The target is elongation factor 1-beta from Thermoplasmata.

Target sequence: MNALNAGLWGRDKMGEVSMTIRIMPDDAGMDMEKLKESVVKVLPDYAKLVGTEEKPIAFGLKALLVKIIMPDQSPDELIDKISTVEHVENAEIQDLSLI

Starting nanobody, numbered sequentially like the target: QWQLVESGGGLVQAGGSLRLSCTASGFEEDPDVIGWYRQTAGNEREWVAFIRGKGKTNYADSVKGRFTISRDNAKNTVYLQMNSLKPEDTAVYYCATDDDDEDGPELYWGQGTPVTVSS

In silico complex, binder last:
Amino acid sequence: MNALNAGLWGRDKMGEVSMTIRIMPDDAGMDMEKLKESVVKVLPDYAKLVGTEEKPIAFGLKALLVKIIMPDQSPDELIDKISTVEHVENAEIQDLSLI
Amino acid sequence: QWQLVESGGGLVQAGGSLRLSCTASGFEEDPDVIGWYRQTAGNEREWVAFIRGKGKTNYADSVKGRFTISRDNAKNTVYLQMNSLKPEDTAVYYCATDDDDEDGPELYWGQGTPVTVSS
Repeated sequence: MNALNAGLWGRDKMGEVSMTIRIMPDDAGMDMEKLKESVVKVLPDYAKLVGTEEKPIAFGLKALLVKIIMPDQSPDELIDKISTVEHVENAEIQDLSLI
Repeated sequence: QWQLVESGGGLVQAGGSLRLSCTASGFEEDPDVIGWYRQTAGNEREWVAFIRGKGKTNYADSVKGRFTISRDNAKNTVYLQMNSLKPEDTAVYYCATDDDDEDGPELYWGQGTPVTVSS
């Protein structure tokens, strides 16, 4: 262990973030369980899934909220991967907190 | 701070047409979804048509083939072209949008524009 870790105590919790990603489907009648499965499948190894939920939005649309824990690093790769999933209209970070 | 202003409602005979307009202002970025609800007396508002940020349109079954939603980005305006109107289309029509930054089901609404279709 280097001197930085000894001085900060508990190194394995440094630099992590909790993040909620709001994912909008491209269709009002979308099967949200299928969408969830597709999104979870593309999560990179560094993004640990905490949970998901659905929230009604408008016009019969529902958002998929995905909560993850990952290292405190750029989320761009994660968002790009989620945005490539079939039937995802957009994916945006709704909340982000250091843990 | 969103402002949505509807216009174009009125009285029309069955089989006729109306075009509703909704002009949006006060937004820093384009909404992900914007569209129209309608409300008849004693009932909850029901969605009628909406358009997504990428331009995909959706319609309630009751209006498919008769109503067309479109968007003019240069004017920040969404239109609802209503053709072959029926007395059942009589309602107050509301423009509505969701705020991308909002968590939960909060919508921004216009004031409503009444449409009466006489038989």

Every structure and binding outcome described here is a computational prediction, not a measurement.

Step 1 swaps the binder's isoleucine 34 to methionine and lysine 54 to serine. Ile34 grazes target Phe59, while Lys54 rests on target Glu89 and hydrogen-bonds to its backbone. The pair is predicted to impair binding, so the starting design remains the reference, the best so far. No reliable pose emerges to explain the loss.

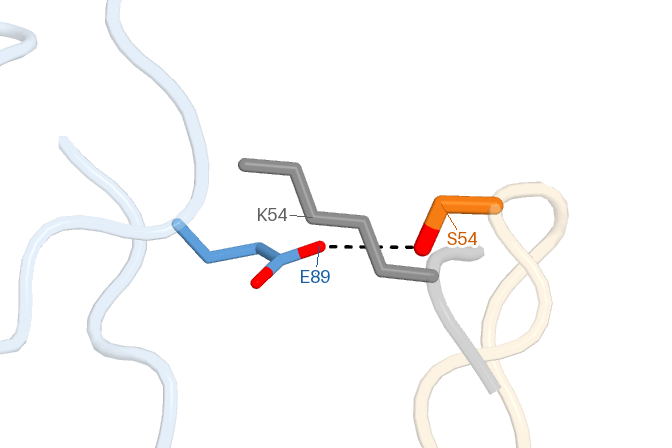
Lysine 54 to serine beside target Glu89, with the old side chain gray, the new one orange and target residues blue. Each close-up shows one of several predicted models, with close polar atoms joined by dashes; some don't hold up in repeat predictions, and the text doesn't count them.

Step 2 swaps glycine 53 to leucine, aspartate 103 to asparagine and glutamate 106 to valine. Gly53 brushes target Glu89, Asp103 brushes target Lys55, and Glu106 has no lasting contact. Predicted binding is essentially unchanged, and the reference stands. The new residues remain just as peripheral, which probably explains the result.

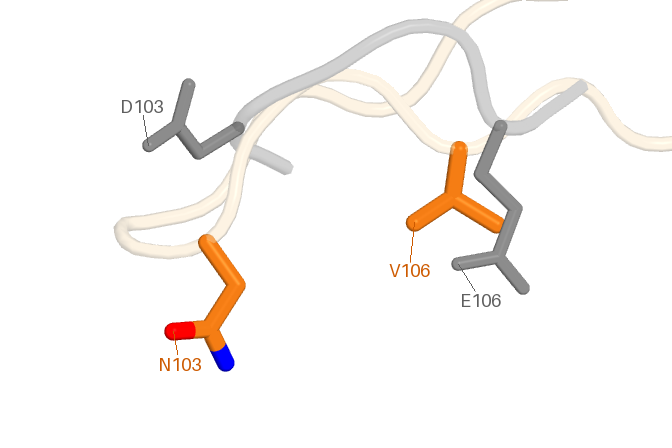
Aspartate 103 to asparagine and glutamate 106 to valine, with no target residue near enough to draw.

Step 3 swaps arginine 52 to phenylalanine and proline 105 to tyrosine. Arg52 hydrogen-bonds to the backbone of target Pro25 and lies against target Leu61 and Glu89; Pro105 just reaches target Pro56 and Ile57. The modelled interface improves, and this design becomes the reference. Phe52 gives up the hydrogen bond but adds target Met24 and Asp26 to its contacts, while Tyr105 settles on target Lys55, Pro56 and Ile57. Both rings plausibly bury more surface, though their contributions cannot be separated.

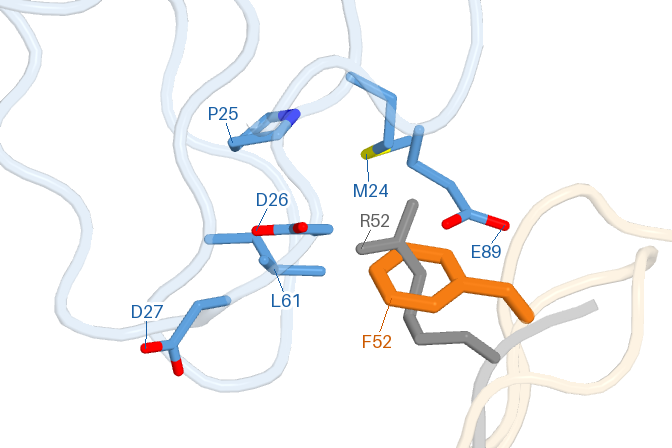
Arginine 52 to phenylalanine among target Met24, Pro25, Asp26, Asp27, Leu61 and Glu89.

Step 4 swaps lysines 54 and 56 to arginine, asparagine 58 to leucine and aspartate 100 to asparagine. Lys54 skims target Glu89 and Asn90, Lys56 forms a salt bridge and backbone hydrogen bond with target Asp26, and Asn58 grazes the target's Asp26 to Ala28 loop. Asp100 touches target Arg22 and hydrogen-bonds to target Gln94. The predicted loss is large, and the swaps are dropped. The binder has no dependable pose, so disruption around target Asp26 is only one possible cause.

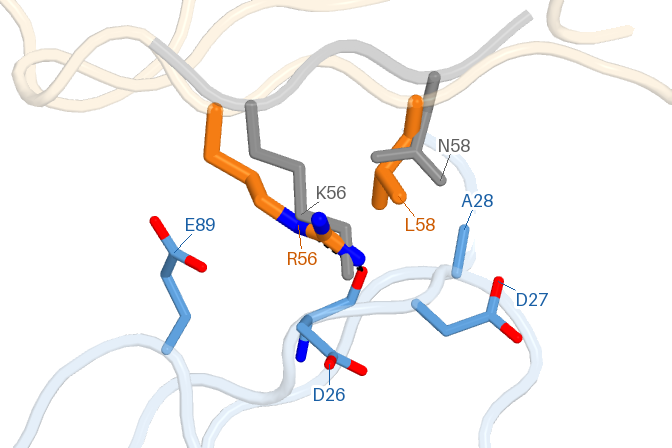
Lysine 56 to arginine and asparagine 58 to leucine near target Asp26, Asp27, Ala28 and Glu89.

Step 5 swaps phenylalanine 50 to tryptophan, phenylalanine 52 to arginine and aspartate 100 to glutamate. Phe50 sits against target Ala28, Phe59 and Leu61, Phe52 against target Met24, Asp26, Leu61 and Glu89, and Asp100 by target Arg22 and Gln94. The variant is predicted to bind far more weakly and is set aside. Its placement is uncertain, but tryptophan may crowd the hydrophobic patch just as the ring at 52 is lost.

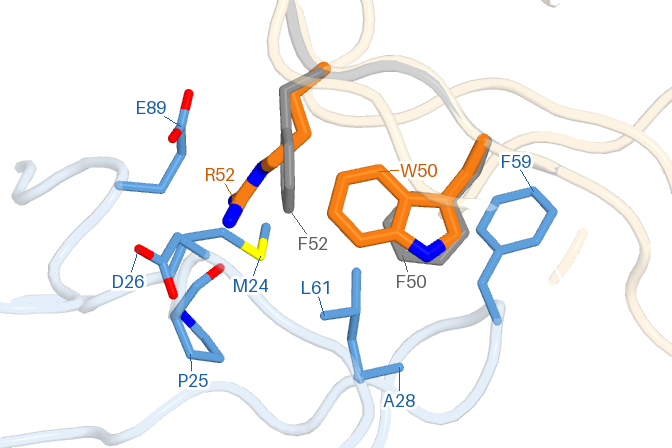
Phenylalanine 50 to tryptophan and phenylalanine 52 to arginine near target Met24, Ala28, Phe59 and Leu61.

Step 6 swaps glycine 35 to alanine, at a position lightly touching target Phe59. This is predicted to diminish binding sharply, so glycine stays. No trustworthy pose results. Since the only addition is a methyl group, the likely reading is that target Phe59, or the binder residues around it, need the space glycine leaves.

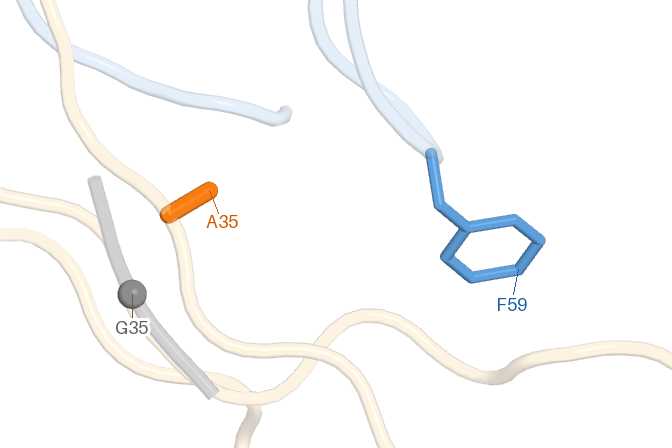
Glycine 35 to alanine beside target Phe59.

Step 7 swaps phenylalanine 50 to methionine, phenylalanine 52 to histidine and aspartate 100 to tyrosine. The two rings share target Leu61, with Phe50 also on target Phe59 and Phe52 on target Met24; Asp100 meets target Arg22 and Gln94. The modelled interface deteriorates severely, and the reference holds. The binder cannot be placed with confidence, perhaps because a flexible chain and a smaller, polar ring cover this nonpolar surface poorly.

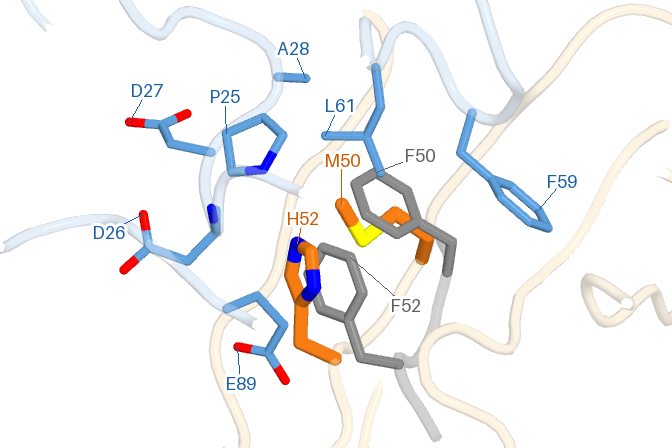
Phenylalanine 50 to methionine and phenylalanine 52 to histidine near target Asp26, Ala28, Phe59, Leu61 and Glu89.

Step 8 swaps only aspartate 100 to leucine, replacing the residue that touches target Arg22 and hydrogen-bonds to target Gln94. Predicted binding stays level, and the swap is not kept. Leu100 leans on both residues without the hydrogen bond. Elsewhere, the backbone of binder Gly53 bonds to target Glu89, while binder Glu29 approaches the like-charged target Glu92. These changes may cancel.

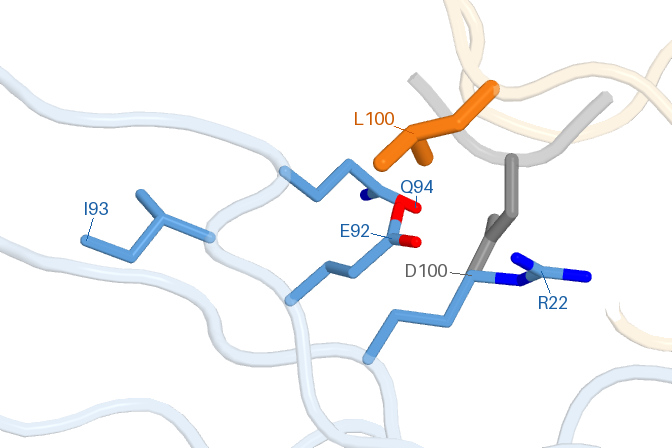
Aspartate 100 to leucine near target Arg22, Glu92, Ile93 and Gln94.

Step 9 swaps valine 33 to isoleucine, where valine lies against target Phe59. The swap is predicted to boost binding and enters the reference. Ile33 keeps that contact, binder Asn58 now touches target Asp27 and bonds to the backbone of target Ala28, and binder Asp98 loses its salt bridge to target Arg22. The extra carbon may fill space better and subtly reseat the binder.

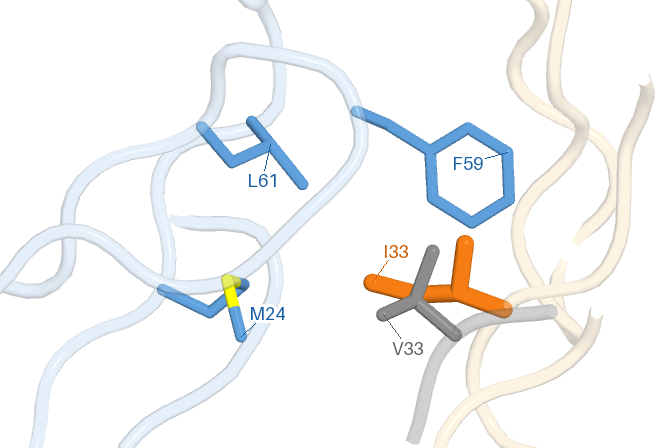
Valine 33 to isoleucine with target Met24, Phe59 and Leu61.

Step 10 again swaps aspartate 100 to leucine, now that Asp100 has no stable target contact. Binding is predicted to be much the same, and aspartate stays. Leu100 touches target Met24 and bonds through its backbone to target Arg22, while binder Tyr105 picks up target Lys55. These added contacts appear to contribute little on balance.

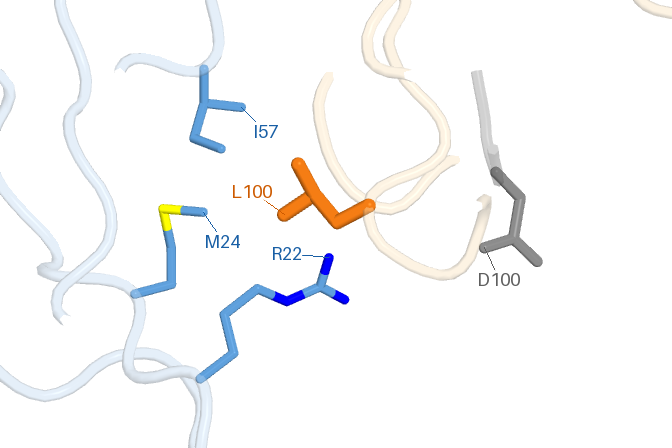
Aspartate 100 to leucine near target Arg22, Met24 and Ile57.

Step 11 swaps glutamate 28 to serine, lysine 54 to serine and aspartate 98 to leucine. Neither acidic residue has a steady partner on the target, and Lys54 bonds to the backbone of target Glu89. The result is a predicted gain, and all three swaps carry forward. Ser28 stays free, Ser54 hydrogen-bonds to target Glu89, and Leu98 rests on target Ile57 and Ala58. Binder Tyr105 also gains target Arg22, and binder Leu107 gains target Phe59. Replacing an unpaired charge beside a nonpolar strand is a plausible cause, though it is not tested alone.

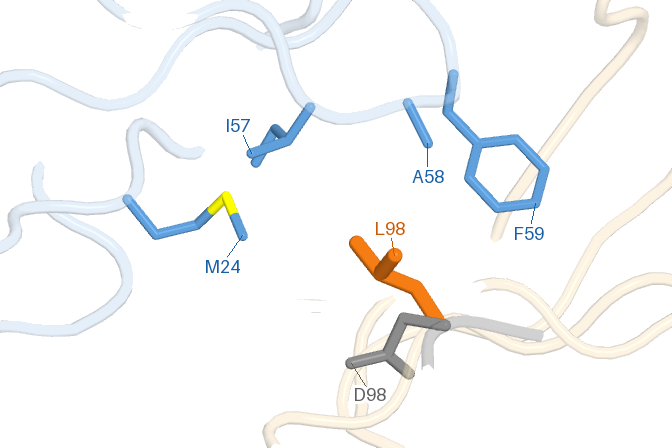
Aspartate 98 to leucine with target Met24, Ile57, Ala58 and Phe59.

Step 12 swaps aspartate 100 to arginine. Asp100 now forms a salt bridge with target Arg22 but sits near the acidic target Glu92. No clear change in binding is predicted, so the reference remains. Arg100 pairs with target Glu92 and hydrogen-bonds to target Asn90. With opposite target charges side by side, either binder charge probably meets both attraction and repulsion.

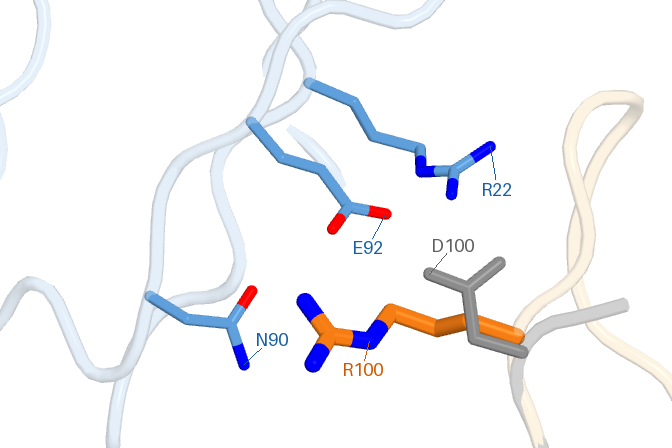
Aspartate 100 to arginine among target Arg22, Asn90 and Glu92.

Step 13 swaps phenylalanine 50 to histidine, asparagine 58 to arginine and leucine 98 to phenylalanine. Phe50 covers target Ala28, Phe59 and Leu61, Asn58 bonds to the backbone of target Asp26 and Ala28, and Leu98 touches target Ile57 and Ala58. The set is predicted to impair binding and is discarded. The pose shifts: His50 retains only target Phe59, and binder Trp47 loses target Ala28 and Gly60. Arg58 forms salt bridges with target Asp26 and Asp27, and Phe98 extends to target Met24 and Phe59, but these apparently fail to repay the lost packing.

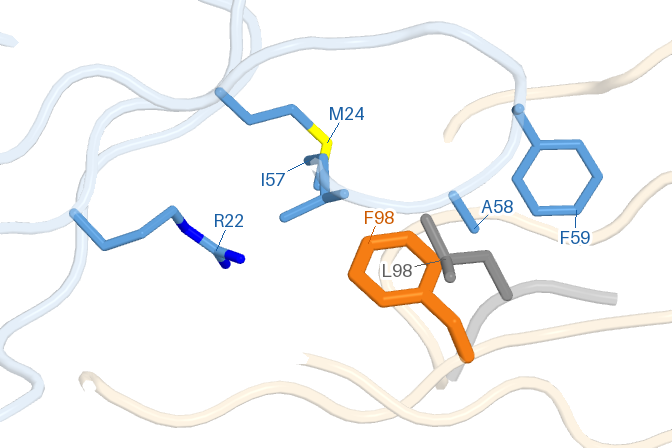
Leucine 98 to phenylalanine with target Arg22, Met24, Ile57, Ala58 and Phe59.

Step 14 swaps aspartate 99 to threonine, aspartate 103 to asparagine, glycine 104 to glutamate and glutamate 106 to valine. Gly104 grazes target Arg22, and the others make no lasting contact. The design is predicted to bind more tightly and becomes the reference. Asn103 bonds through its backbone to target Arg22, lies against target Gln94 and bonds to that residue's backbone; the other three gain nothing. Asn103 and the loop's reduced negative charge may both help. The same swaps at 103 and 106 appear in the neutral step 2, so context seems to matter.

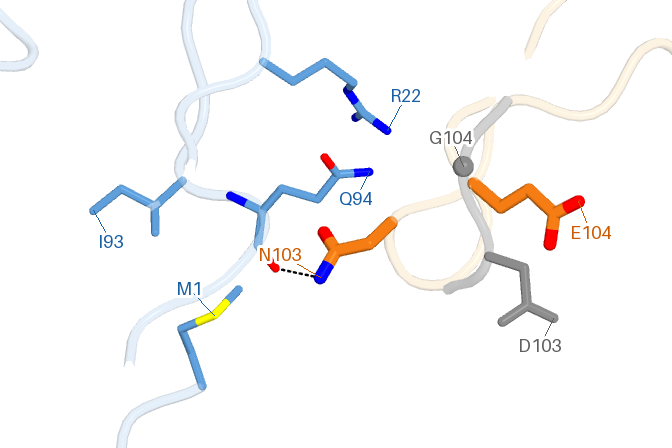
Aspartate 103 to asparagine and glycine 104 to glutamate near target Met1, Arg22, Ile93 and Gln94.

Step 15 swaps isoleucine 33 to phenylalanine, asparagine 58 to lysine, aspartate 100 to lysine and tyrosine 105 to leucine. Ile33 touches target Phe59, Asn58 holds the target's Asp26 to Ala28 loop, Asp100 pairs with target Arg22, and Tyr105 spans target Arg22, Met24 and Ile57. A large predicted loss leaves the reference in place. A ring at 33 could crowd target Phe59, but without a credible pose no single swap can be blamed.

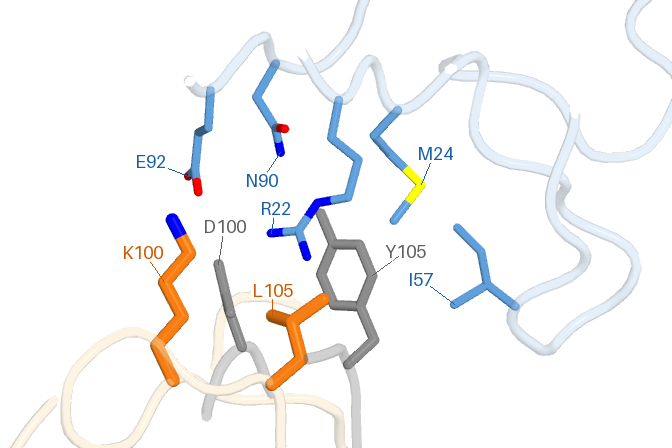
Tyrosine 105 to leucine and aspartate 100 to lysine near target Arg22, Met24, Ile57, Asn90 and Glu92.

Step 16 swaps isoleucine 33 to leucine, phenylalanine 50 to glycine, serine 54 to proline and tyrosine 105 to leucine. Ile33 and Phe50 both contact target Phe59, Ser54 bonds to target Glu89, and Tyr105 covers target Arg22, Met24 and Ile57. The modelled interface deteriorates greatly, and nothing is kept. Both leucines preserve their predecessors' contacts, but Gly50 scarcely reaches target Phe59, Pro54 loses the hydrogen bond, and binder Phe52 leaves target Met24 and Asp26. A cavity at 50 is a likely contributor.

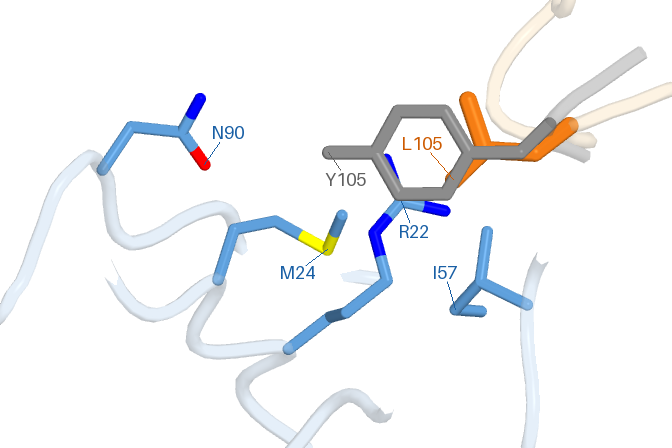
Tyrosine 105 to leucine with target Arg22, Met24, Ile57 and Asn90.

Step 17 swaps isoleucine 33 to leucine, asparagine 58 to aspartate, alanine 96 to valine and glutamate 104 to tyrosine. Ile33 rests on target Phe59, which Ala96 only brushes; Asn58 bonds to the backbone of target Asp26 and Ala28, and Glu104 grazes target Arg22. The swaps are predicted to diminish binding and are dropped. Asp58 loses the bond to target Asp26 and puts a negative charge beside target Asp27. Leu33 and Val96 contact target Phe59 while binder Leu107 loses it, and Tyr104 stays marginal. Charge repulsion and crowding may both play a part.

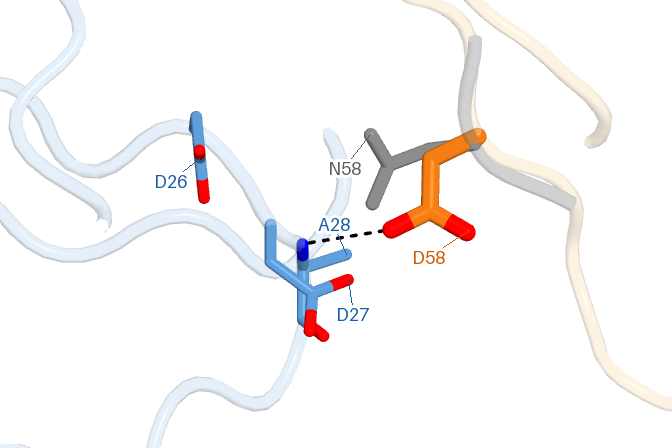
Asparagine 58 to aspartate beside target Asp26, Asp27 and Ala28.

Step 18 swaps glutamate 29 to phenylalanine, isoleucine 34 to methionine and aspartate 100 to leucine. Only Asp100 engages the target, between its Arg22 and Glu92. Predicted binding holds roughly steady, and the reference is retained. Phe29 and Met34 stay off the target, Leu100 lies on target Arg22, and binder Asn103 loses its bond to that arginine. Removing a salt bridge and a repulsion together may be an even trade.

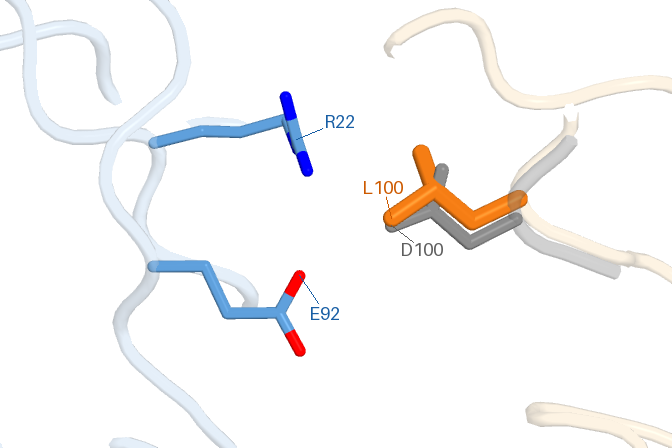
Aspartate 100 to leucine beside target Arg22 and Glu92.

Step 19 swaps asparagine 58 to tyrosine, asparagine 103 to aspartate and tyrosine 105 to histidine. Asn58 bonds to the backbone of target Asp26 and Ala28, Asn103 bonds to target Arg22 and Gln94, and Tyr105 covers target Arg22, Met24 and Ile57. The variant is predicted to bind much more weakly and is rejected. Tyr58 trades its backbone partners for a bond to target Asp27, Asp103 loses target Gln94, and His105 bonds to target Arg22 but loses target Ile57. Losses across the interface probably add up.

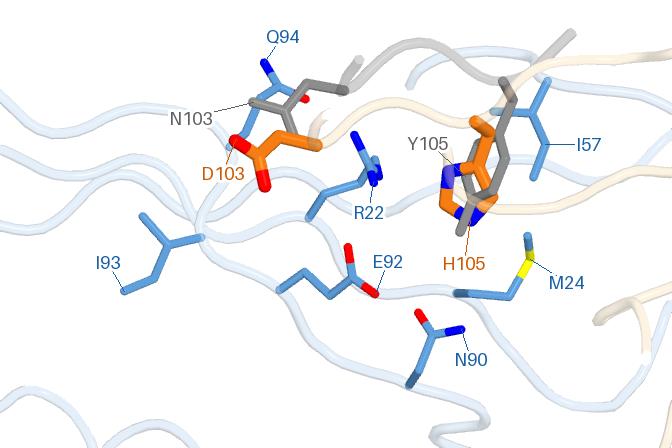
Tyrosine 105 to histidine and asparagine 103 to aspartate near target Arg22, Met24, Ile57 and Gln94.

The best design is the reference from step 14, which also carries the swaps of steps 3, 9 and 11. Its interface is modelled with confidence, and it is predicted to bind far more tightly than the start.

Final sequence: QWQLVESGGGLVQAGGSLRLSCTASGFSEDPDIIGWYRQTAGNEREWVAFIFGSGKTNYADSVKGRFTISRDNAKNTVYLQMNSLKPEDTAVYYCATLTDDENEYVLYWGQGTPVTVSS

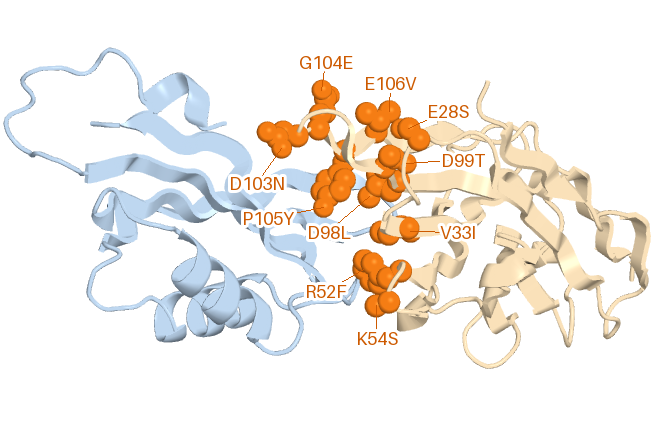
The final complex, with the target pale blue, the binder pale orange and side chains that differ from the start as orange spheres.

The predictions favor a close hydrophobic fit around target Phe59, built from binder Ile33, Tyr37, Trp47, Phe50 and Leu107, with Gly35 leaving room. They favor extending it with binder Phe52 on target Met24 and Leu61, Leu98 on target Ile57, and Tyr105 across target Arg22, Met24 and Ile57.

At the rim, the favored design uses neutral hydrogen-bonding side chains: Asn58 for the backbone of target Asp26 and Ala28, Ser54 for target Glu89 and Asn103 for target Gln94. Binder Lys56 adds a salt bridge to target Asp26, while binder position 100 accepts aspartate, leucine or arginine about equally.

The clearest thing to avoid is a side chain at binder position 35. On the less direct evidence of combined swaps, the predictions also disfavor replacing binder Phe50, Phe52, Asn58 or Tyr105, and placing a negative charge beside target Asp27.